Researcher: The residue that stands out at this site is a tryptophan in one of the target's helices, large, flat and greasy. The target is an SRPBCC domain-containing protein from an Actinomycetes bacterium, and the binder is a nanobody. These are the two starting sequences, numbered by simply counting along each chain.
Target: MSTMEALPPIRKSITVDAPVATAFETFTRGMGSWWPAGSHSIHEGRVEEVVFDEKAGGRVFERTATGEEEDWADVLAWDPPNGFTLLWRVNPERGATEVEVRFTPQGEGTRVDLEHRGWDAIGDAEGRTGYDNGWDFVLRRYSEASTSE
Starting nanobody: QVQLQESGGGLVQAGGSLRLSCAASERTISGYDVGWFRQGPGKEREFAAAIWWGGDRTYYADSVKGRFTISRDNDKNTVYLQMNSLKPDDTAVYYCAAGAGGLVGPSRVEDDYDYWGQGTQVTVSS

The predicted pose of the binder on its target:
Amino acid sequence: MSTMEALPPIRKSITVDAPVATAFETFTRGMGSWWPAGSHSIHEGRVEEVVFDEKAGGRVFERTATGEEEDWADVLAWDPPNGFTLLWRVNPERGATEVEVRFTPQGEGTRVDLEHRGWDAIGDAEGRTGYDNGWDFVLRRYSEASTSE
Amino acid sequence: QVQLQESGGGLVQAGGSLRLSCAASERTISGYDVGWFRQGPGKEREFAAAIWWGGDRTYYADSVKGRFTISRDNDKNTVYLQMNSLKPDDTAVYYCAAGAGGLVGPSRVEDDYDYWGQGTQVTVSS
Repeated sequence: MSTMEALPPIRKSITVDAPVATAFETFTRGMGSWWPAGSHSIHEGRVEEVVFDEKAGGRVFERTATGEEEDWADVLAWDPPNGFTLLWRVNPERGATEVEVRFTPQGEGTRVDLEHRGWDAIGDAEGRTGYDNGWDFVLRRYSEASTSE
Repeated sequence: QVQLQESGGGLVQAGGSLRLSCAASERTISGYDVGWFRQGPGKEREFAAAIWWGGDRTYYADSVKGRFTISRDNDKNTVYLQMNSLKPDDTAVYYCAAGAGGLVGPSRVEDDYDYWGQGTQVTVSS
């Protein structure tokens, strides 16, 4: 059975001035340091940390100082320092999508390729547009954090 | 570029209602978060309400929660702010703003919004 996607994956590619292992760590373990959680989270200013469980079967979630947790994703694949795949489920009523991020050496730095897919399966053109724009904003913050100056 | 135009402001007695509209042009509002901000006399501009690009997550300032309702109609390229049980303290210029969509929910921070309307005056008399 063949499938034609009317809503193709979102694809972003950036280059950061850091070795692969560092770029991977910044994106994952370091997510709380660059993610704009004060304005782009469920609990906003109450968010104390963003947690990335570093294993397949783990979660990506926010936690407040008083212990409230809100899930963003499940970790489907964990391949450090080369990449990971998430089941992105911030809005379960709209369905879940997949985010894959790959880290490849490029000169003395790292090319980071992000693919956010599954839009056609859940029929969510508005979601695709929103996330396409949102990833540009978030990846700029990541890129700035990866500049160790 | 998204161009935004507010309408629906005016003079209303305390306890009354108004519905503000924020009509977008040049580009669809689909895929943008939309927020309403207001600036009362002698005050700094403050957050009132926001709606996520998908419409399924909304935030309200404590001062308006339960009285204001934000909604969007992407087919009409418009966002609405229904304001009920209005108080004199609600007197302000109301601005709608649009910004790149949040990945988890809409922003309450005005610096995250790139496109702004010119504002519409709401005056609530006692």
What meets that tryptophan?

Modeller: It is target W135, and the binder's L103, in CDR3, packs on it and on target W35, Y131, G134 and V138. Nearby, binder V104 sits against target W72 and V90. CDR2 covers another patch, with binder W53 on target R94, G127 and Y131. Both the structures and the binding effects here are computed estimates, and only experiments could confirm them.

Researcher: The first candidate carries Y59→L and G101→R. In the parent, Y59, in CDR2, packs on target E44, and its side chain hydrogen-bonds to the backbone of S41 and I42. G101, in CDR3, only grazes the helix around N133. What happens?

Modeller: Predicted binding is reduced, so the parent stays. The model finds no placement it can trust, so there are no new contacts to read. Leucine cannot make tyrosine's side-chain hydrogen bonds, which may contribute, but the two substitutions are not separated.

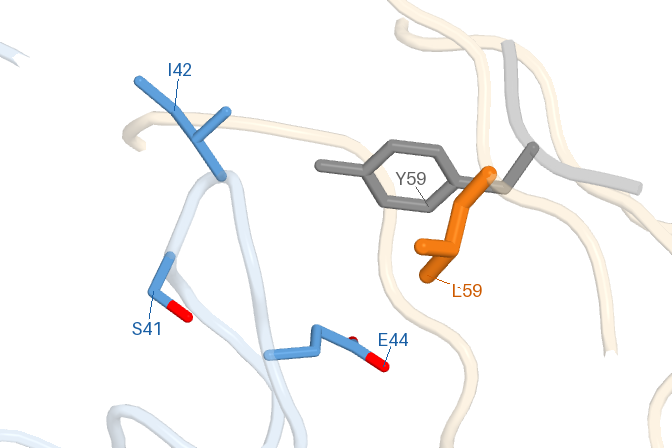
Y59→L, with the old side chain in gray, the new one in orange and target residues S41, I42 and E44 in blue. These views use one predicted model apiece and draw its polar contacts as dashes; some don't hold up in repeat predictions, and the text doesn't count them.

Researcher: Next come Y59→K, G102→T and L103→W together. Y59 and L103 have the contacts already described, and G102 merely brushes target H40. Does a bigger aromatic at 103 suit the tryptophans?

Modeller: This candidate is inferior by the score, and the parent is kept. Again no reliable pose emerges. Tryptophan is much bulkier than leucine and may not fit the same space, though any of the three could be responsible.

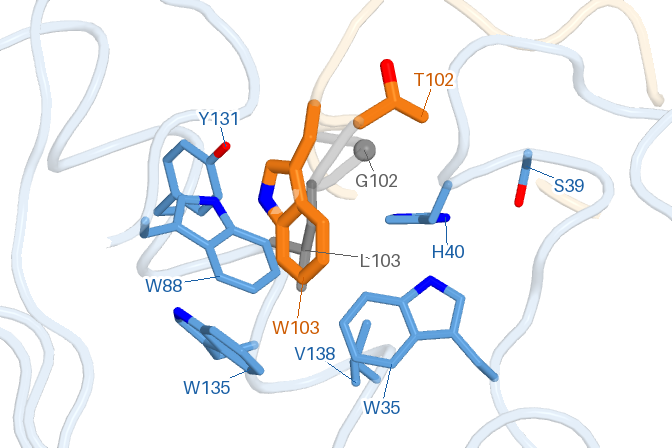
L103→W and G102→T, near target W35, S39, H40, W88, Y131, W135 and V138.

Researcher: Now G31→P, R57→I and L103→F. G31, in CDR1, lightly touches target E126, T129, G130 and N133. R57, in CDR2, packs on I42 and V90, and its side chain hydrogen-bonds to the backbone of V90.

Modeller: The predicted effect is negative, and the parent is unchanged. The binder has no dependable position in the model. Isoleucine's side chain cannot hydrogen-bond as arginine's does, which is one plausible cost among three changes.

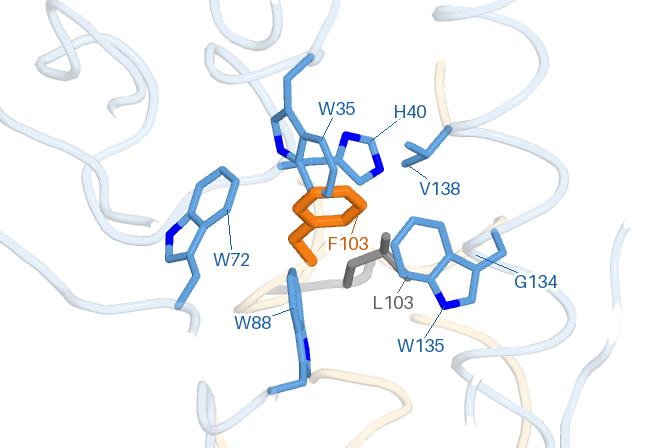
L103→F, with the variant laid onto the earlier design's pose, near target W35, H40, W72, W88, G134, W135 and V138.

Researcher: What about L103→W with D56→S? D56, in CDR2, hydrogen-bonds to target N91 but sits close to E93, which has the same charge.

Modeller: Predicted binding is essentially unchanged, so this candidate is not carried forward. The pose shifts: W103 now packs on target W35, H40, S41, I42, W72, W88 and V90, while S56 has no steady contact. Binder W53 loses R94 and Y131, and W52 loses N91. The new aromatic packing is probably offset by those losses.

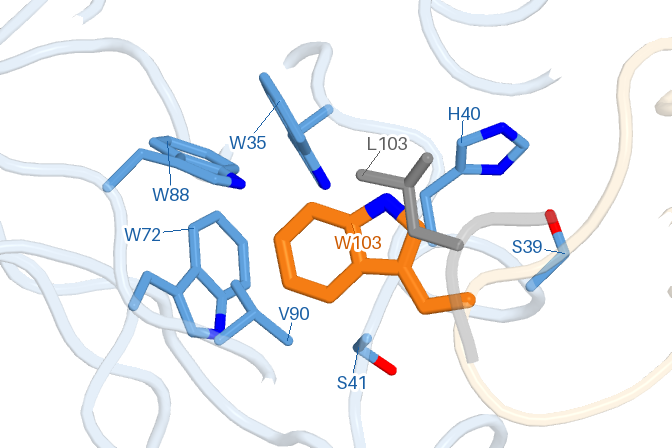
L103→W, with the old binder laid onto the new pose, near target W35, S39, H40, S41, W72, W88 and V90.

Researcher: The next pair is G54→A and G101→D. G54, in CDR2, makes a backbone hydrogen bond to target R94, and G101 still has only its faint helix contacts.

Modeller: It is predicted to weaken binding, and the parent remains. A54 packs on target R94 and D101 packs on H40. These contacts don't explain the drop, and the pair leaves the blame unassigned.

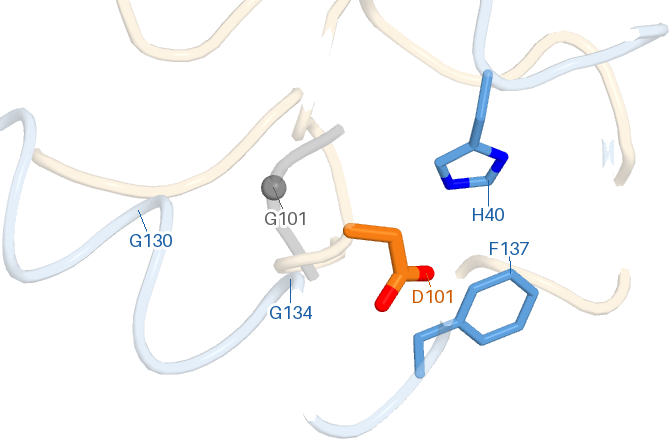
G101→D, near target H40, G130, G134 and F137.

Researcher: Then Y59→Q, L103→K and R108→Y. Besides the contacts of Y59 and L103, this alters R108, a CDR3 residue that forms a salt bridge with target E44.

Modeller: The modelled interaction gets weaker, and the parent holds its place. No convincing arrangement is found. A charged lysine is likely a poor match for the greasy surroundings of W35 and W135, but three substitutions arrive together.

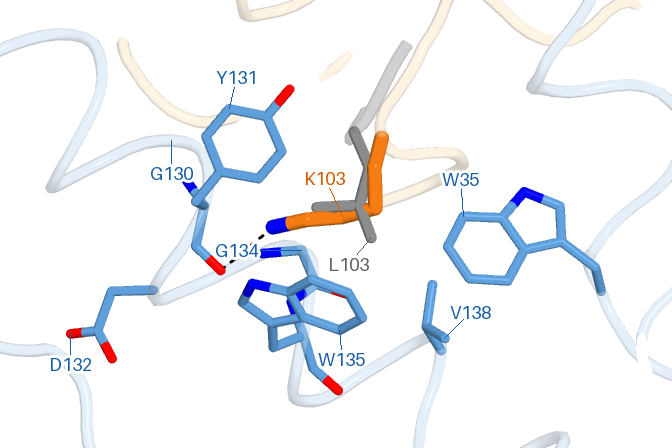
L103→K, near target W35, G130, Y131, D132, G134, W135 and V138.

Researcher: Consider A100→Y with G102→N, both in CDR3. A100 packs on target N133, and G102 barely reaches H40.

Modeller: This one scores below the parent, which stays. The predicted pose is too uncertain to interpret. Both new side chains are larger than the ones they replace, so crowding is a reasonable guess.

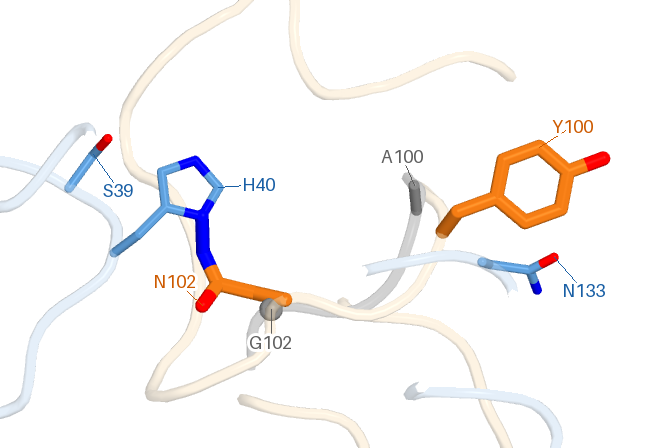
G102→N and A100→Y, near target S39, H40 and N133.

Researcher: The following candidate combines G31→Y, R57→K and D114→E. G31 has its light helix contacts, R57 lies on I42 and V90, and D114, in CDR3, has no steady target contact.

Modeller: Predicted binding is improved, and this candidate becomes the parent. Y31 packs on target T129 and G130, and K57 forms salt bridges with E62 and E70, while E114 still touches nothing steadily. The pose shifts, and binder D112 gains a salt bridge with target R141, although D56 and N74 lose hydrogen bonds. Lysine's positive charge plausibly suits the two glutamates, but the gain belongs to the set.

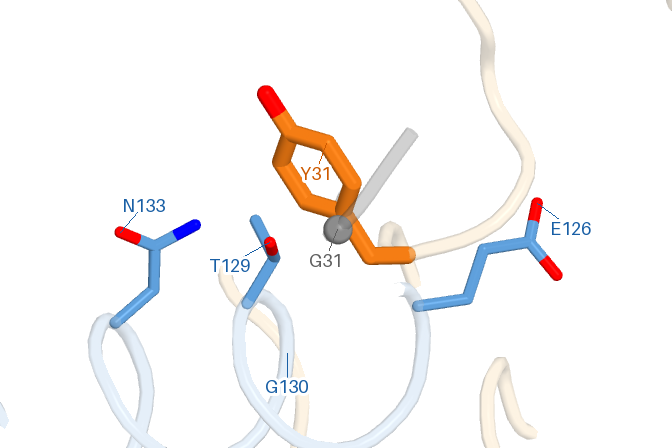
G31→Y, near target E126, T129, G130 and N133.

Researcher: On that new parent, G54→W and R108→W are tried. G54 now makes backbone hydrogen bonds to target N91 and R94. R108 has left E44 and only skims G45 and R46.

Modeller: The modelled interaction gets stronger, and both substitutions are carried forward. W54 packs on target V90, N91, R94, W119, G127 and Y131, hydrogen-bonds to D124 through its side chain, and keeps the backbone bond to N91. W108 packs on A37 and G38. Broad aromatic surface replacing glycine likely helps, though the two effects are not isolated.

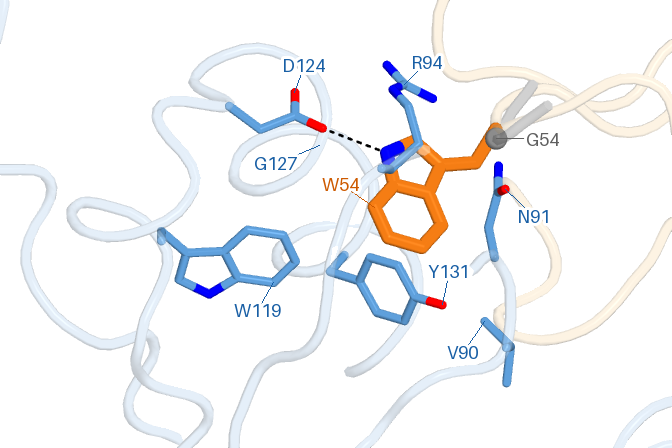
G54→W, near target V90, N91, R94, W119, D124, G127 and Y131.

Researcher: Two CDR3 changes follow, V104→L and D112→N. V104 packs on target S39, W72, W88 and V90. D112 packs on F137 and holds the salt bridge with R141.

Modeller: Predicted binding falls by a large margin, and the parent is kept. The model no longer places the binder with confidence. Asparagine has no charge to pair with R141, a likely loss, although V104→L may matter too.

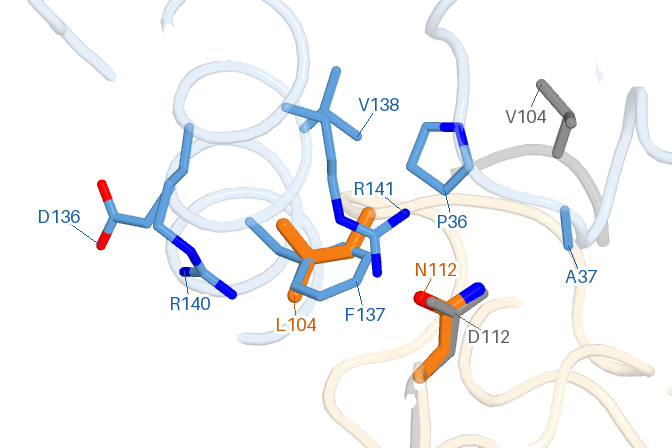
V104→L and D112→N, with the variant laid onto the earlier design's pose, near target P36, A37, D136, F137, V138, R140 and R141.

Researcher: Here is a single substitution, L103→Y. The leucine still packs on target W35, Y131, G134, W135 and V138, with a backbone hydrogen bond to Y131. Can tyrosine take over?

Modeller: It is far inferior by the score, so L103 stays. Y103 keeps the backbone bond to Y131 and packing on Y131, G134 and V138, and its side chain hydrogen-bonds to the backbone of G134. Packing on W35 and W135 is gone. With nothing else altered, the loss belongs to this swap, perhaps because a polar group suits that greasy contact poorly.

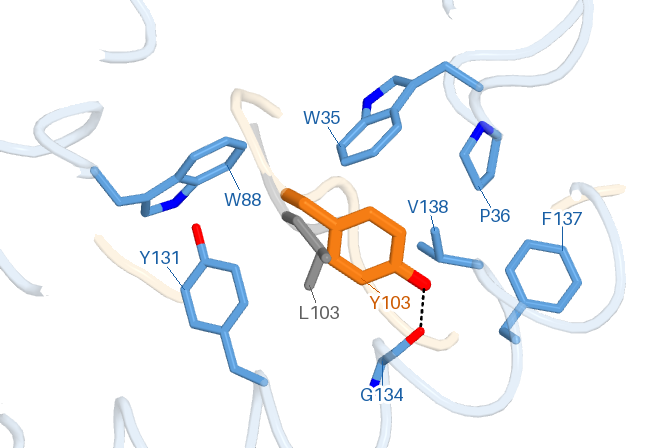
L103→Y, near target W35, P36, W88, Y131, G134, F137 and V138.

Researcher: Y59→D and V109→A come next. In this parent, Y59 packs on target R46, and V109, in CDR3, just grazes A37.

Modeller: The predicted effect is positive, and the pair joins the parent. D59 shows no steady contact, and A109 still only grazes A37. Elsewhere, binder Y31 adds packing on target E126, while D112 adds packing on P36 and a side-chain hydrogen bond to the backbone of A37. A negative charge near R46 may be favorable, but that is tentative.

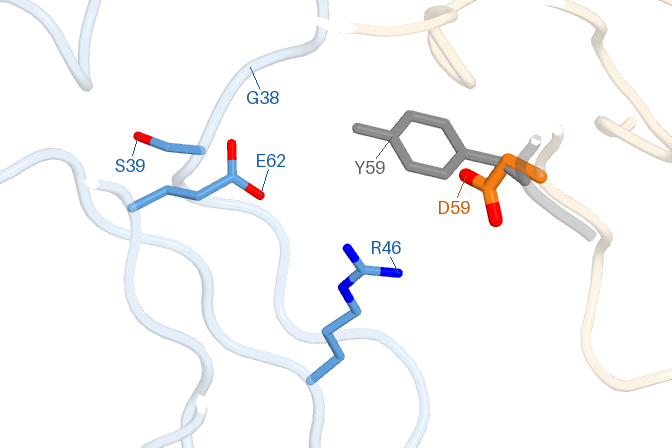
Y59→D, near target G38, S39, R46 and E62.

Researcher: What does D111→E do alone? D111, in CDR3, makes a backbone hydrogen bond to target R141.

Modeller: Binding is predicted to stay level, and the parent is retained. E111 makes the same backbone bond. Since the side chain isn't part of that contact, a longer acid would be expected to matter little.

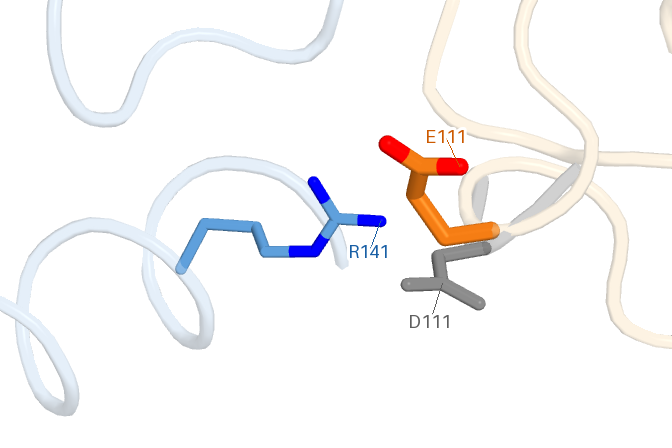
D111→E, near target R141.

Researcher: Now L103→F with D112→S. L103 keeps its greasy contacts, and D112 touches P36 and F137, bonds to the backbone of A37 and pairs with R141.

Modeller: The modelled interaction is much weaker, and the parent stands. No trustworthy pose survives. Serine cannot supply the charge that pairs with R141, though phenylalanine may share the blame.

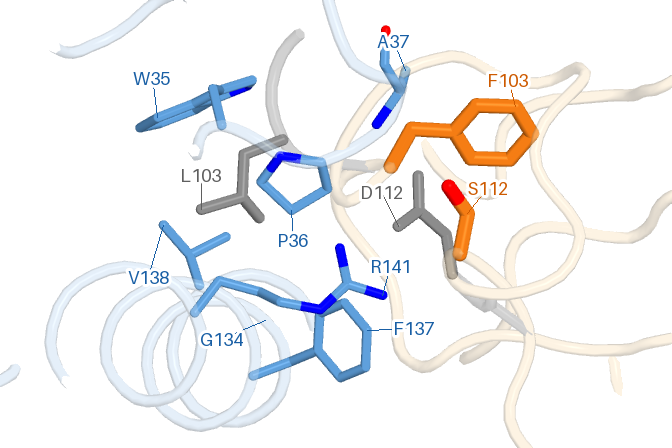
L103→F and D112→S, with the variant laid onto the earlier design's pose, near target W35, P36, A37, G134, F137, V138 and R141.

Researcher: And G55→E with D112→Y? G55, in CDR2, hardly touches target N91, while D112 has the contacts just listed.

Modeller: This is predicted to weaken binding severely, so neither is adopted. The binder's placement is again unreliable. Tyrosine is bulky and lacks aspartate's charge, a probable handicap beside R141, but G55→E is not ruled out.

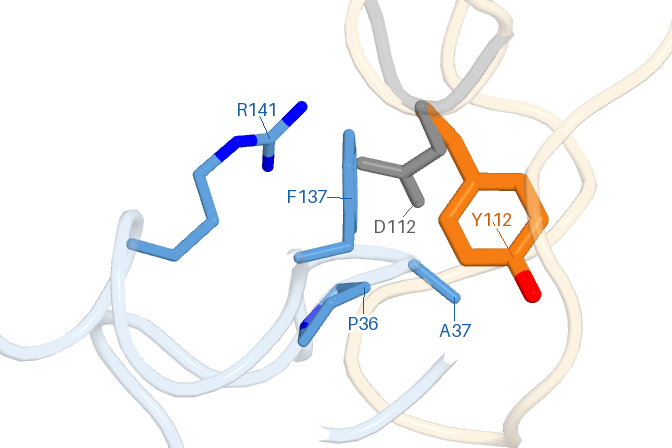
D112→Y, with the variant laid onto the earlier design's pose, near target P36, A37, F137 and R141.

Researcher: D33→M stands alone. D33 is in CDR1 and has no steady contact with the target.

Modeller: It is superior by the score and becomes part of the parent. M33 doesn't touch the target steadily either. The one listed gain is binder W54 packing on target D124, which hardly explains the improvement.

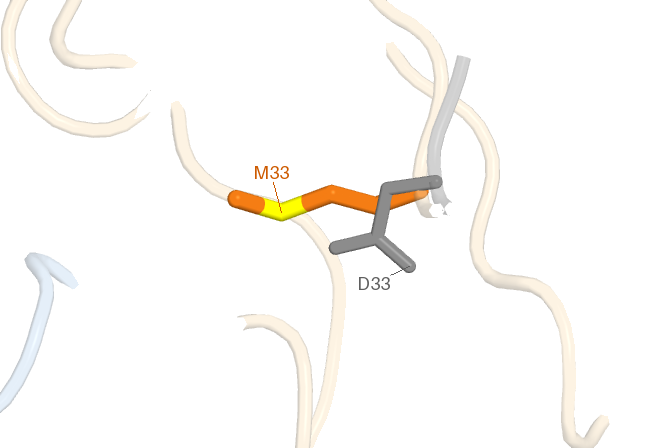
D33→M, with no target residue close enough to be drawn.

Researcher: The next candidate has G55→E, P106→E and D112→S. G55 grazes N91 and R94. P106, in CDR3, shares a backbone-to-backbone hydrogen bond with target S39. D112 packs on P36, bonds to the backbone of A37 and pairs with R141.

Modeller: Predicted binding drops sharply, and the parent is unchanged. No usable pose results. Losing the charge opposite R141 is a likely contributor, but the three substitutions cannot be told apart.

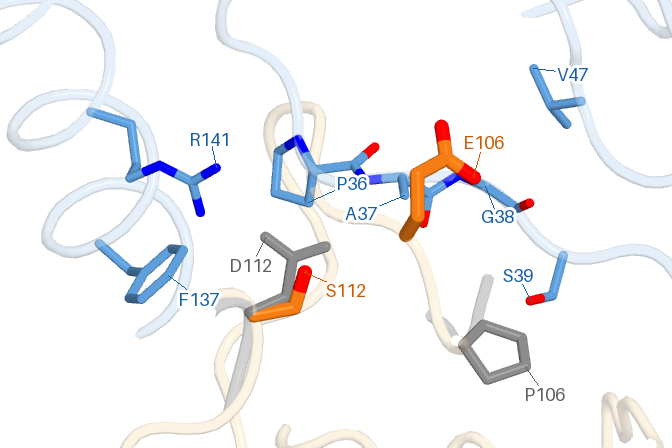
P106→E and D112→S, with the variant laid onto the earlier design's pose, near target P36, A37, G38, S39, V47, F137 and R141.

Researcher: That is the last candidate. Which design is best overall?

Modeller: The parent that gained D33→M. It also carries G31→Y, G54→W, R57→K, Y59→D, R108→W, V109→A and D114→E, and its predicted binding is far better than the starting design's.
Best design: QVQLQESGGGLVQAGGSLRLSCAASERTISYYMVGWFRQGPGKEREFAAAIWWWGDKTDYADSVKGRFTISRDNDKNTVYLQMNSLKPDDTAVYYCAAGAGGLVGPSWAEDDYEYWGQGTQVTVSS
In its model, D59 forms a salt bridge with target R46, and E114 packs on F137. K57's earlier salt bridges are no longer among the contacts.

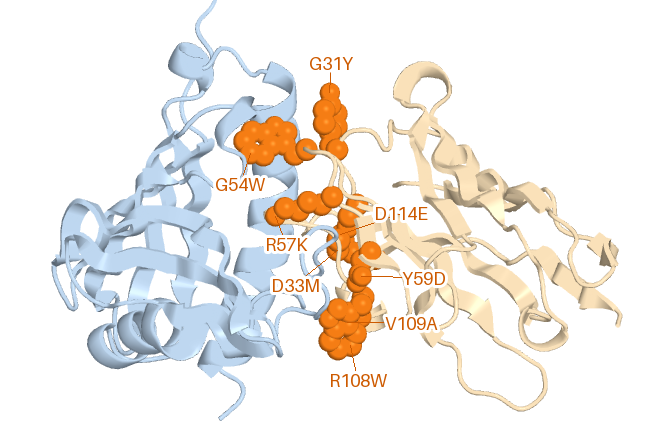
The whole complex, target in pale blue and binder in pale orange, with side chains that differ from the start as orange spheres.

Researcher: So what does this target want from a binder?

Modeller: The predictions favor a compact, greasy side chain at 103, against W35 and W135. Leucine serves there; tyrosine alone is costly, and no candidate with tryptophan, phenylalanine or lysine beats its parent. They also favor an acid at 112, facing R141: every candidate replacing it fares far worse, always with other changes present.

Aromatics at 31 and 54 appear in improved candidates, covering the T129–G130 stretch and the surface from V90 to Y131. W108 against A37 and D59 opposite R46 also look favorable, though each arrived with a partner. Methionine at 33 helps by itself, for reasons the contacts don't show.

What to avoid is less certain. Glutamate at 55, and bulk or charge at 100 to 102, occur only in candidates that lose ground, but never alone. Keeping V104 and P106 is the cautious choice.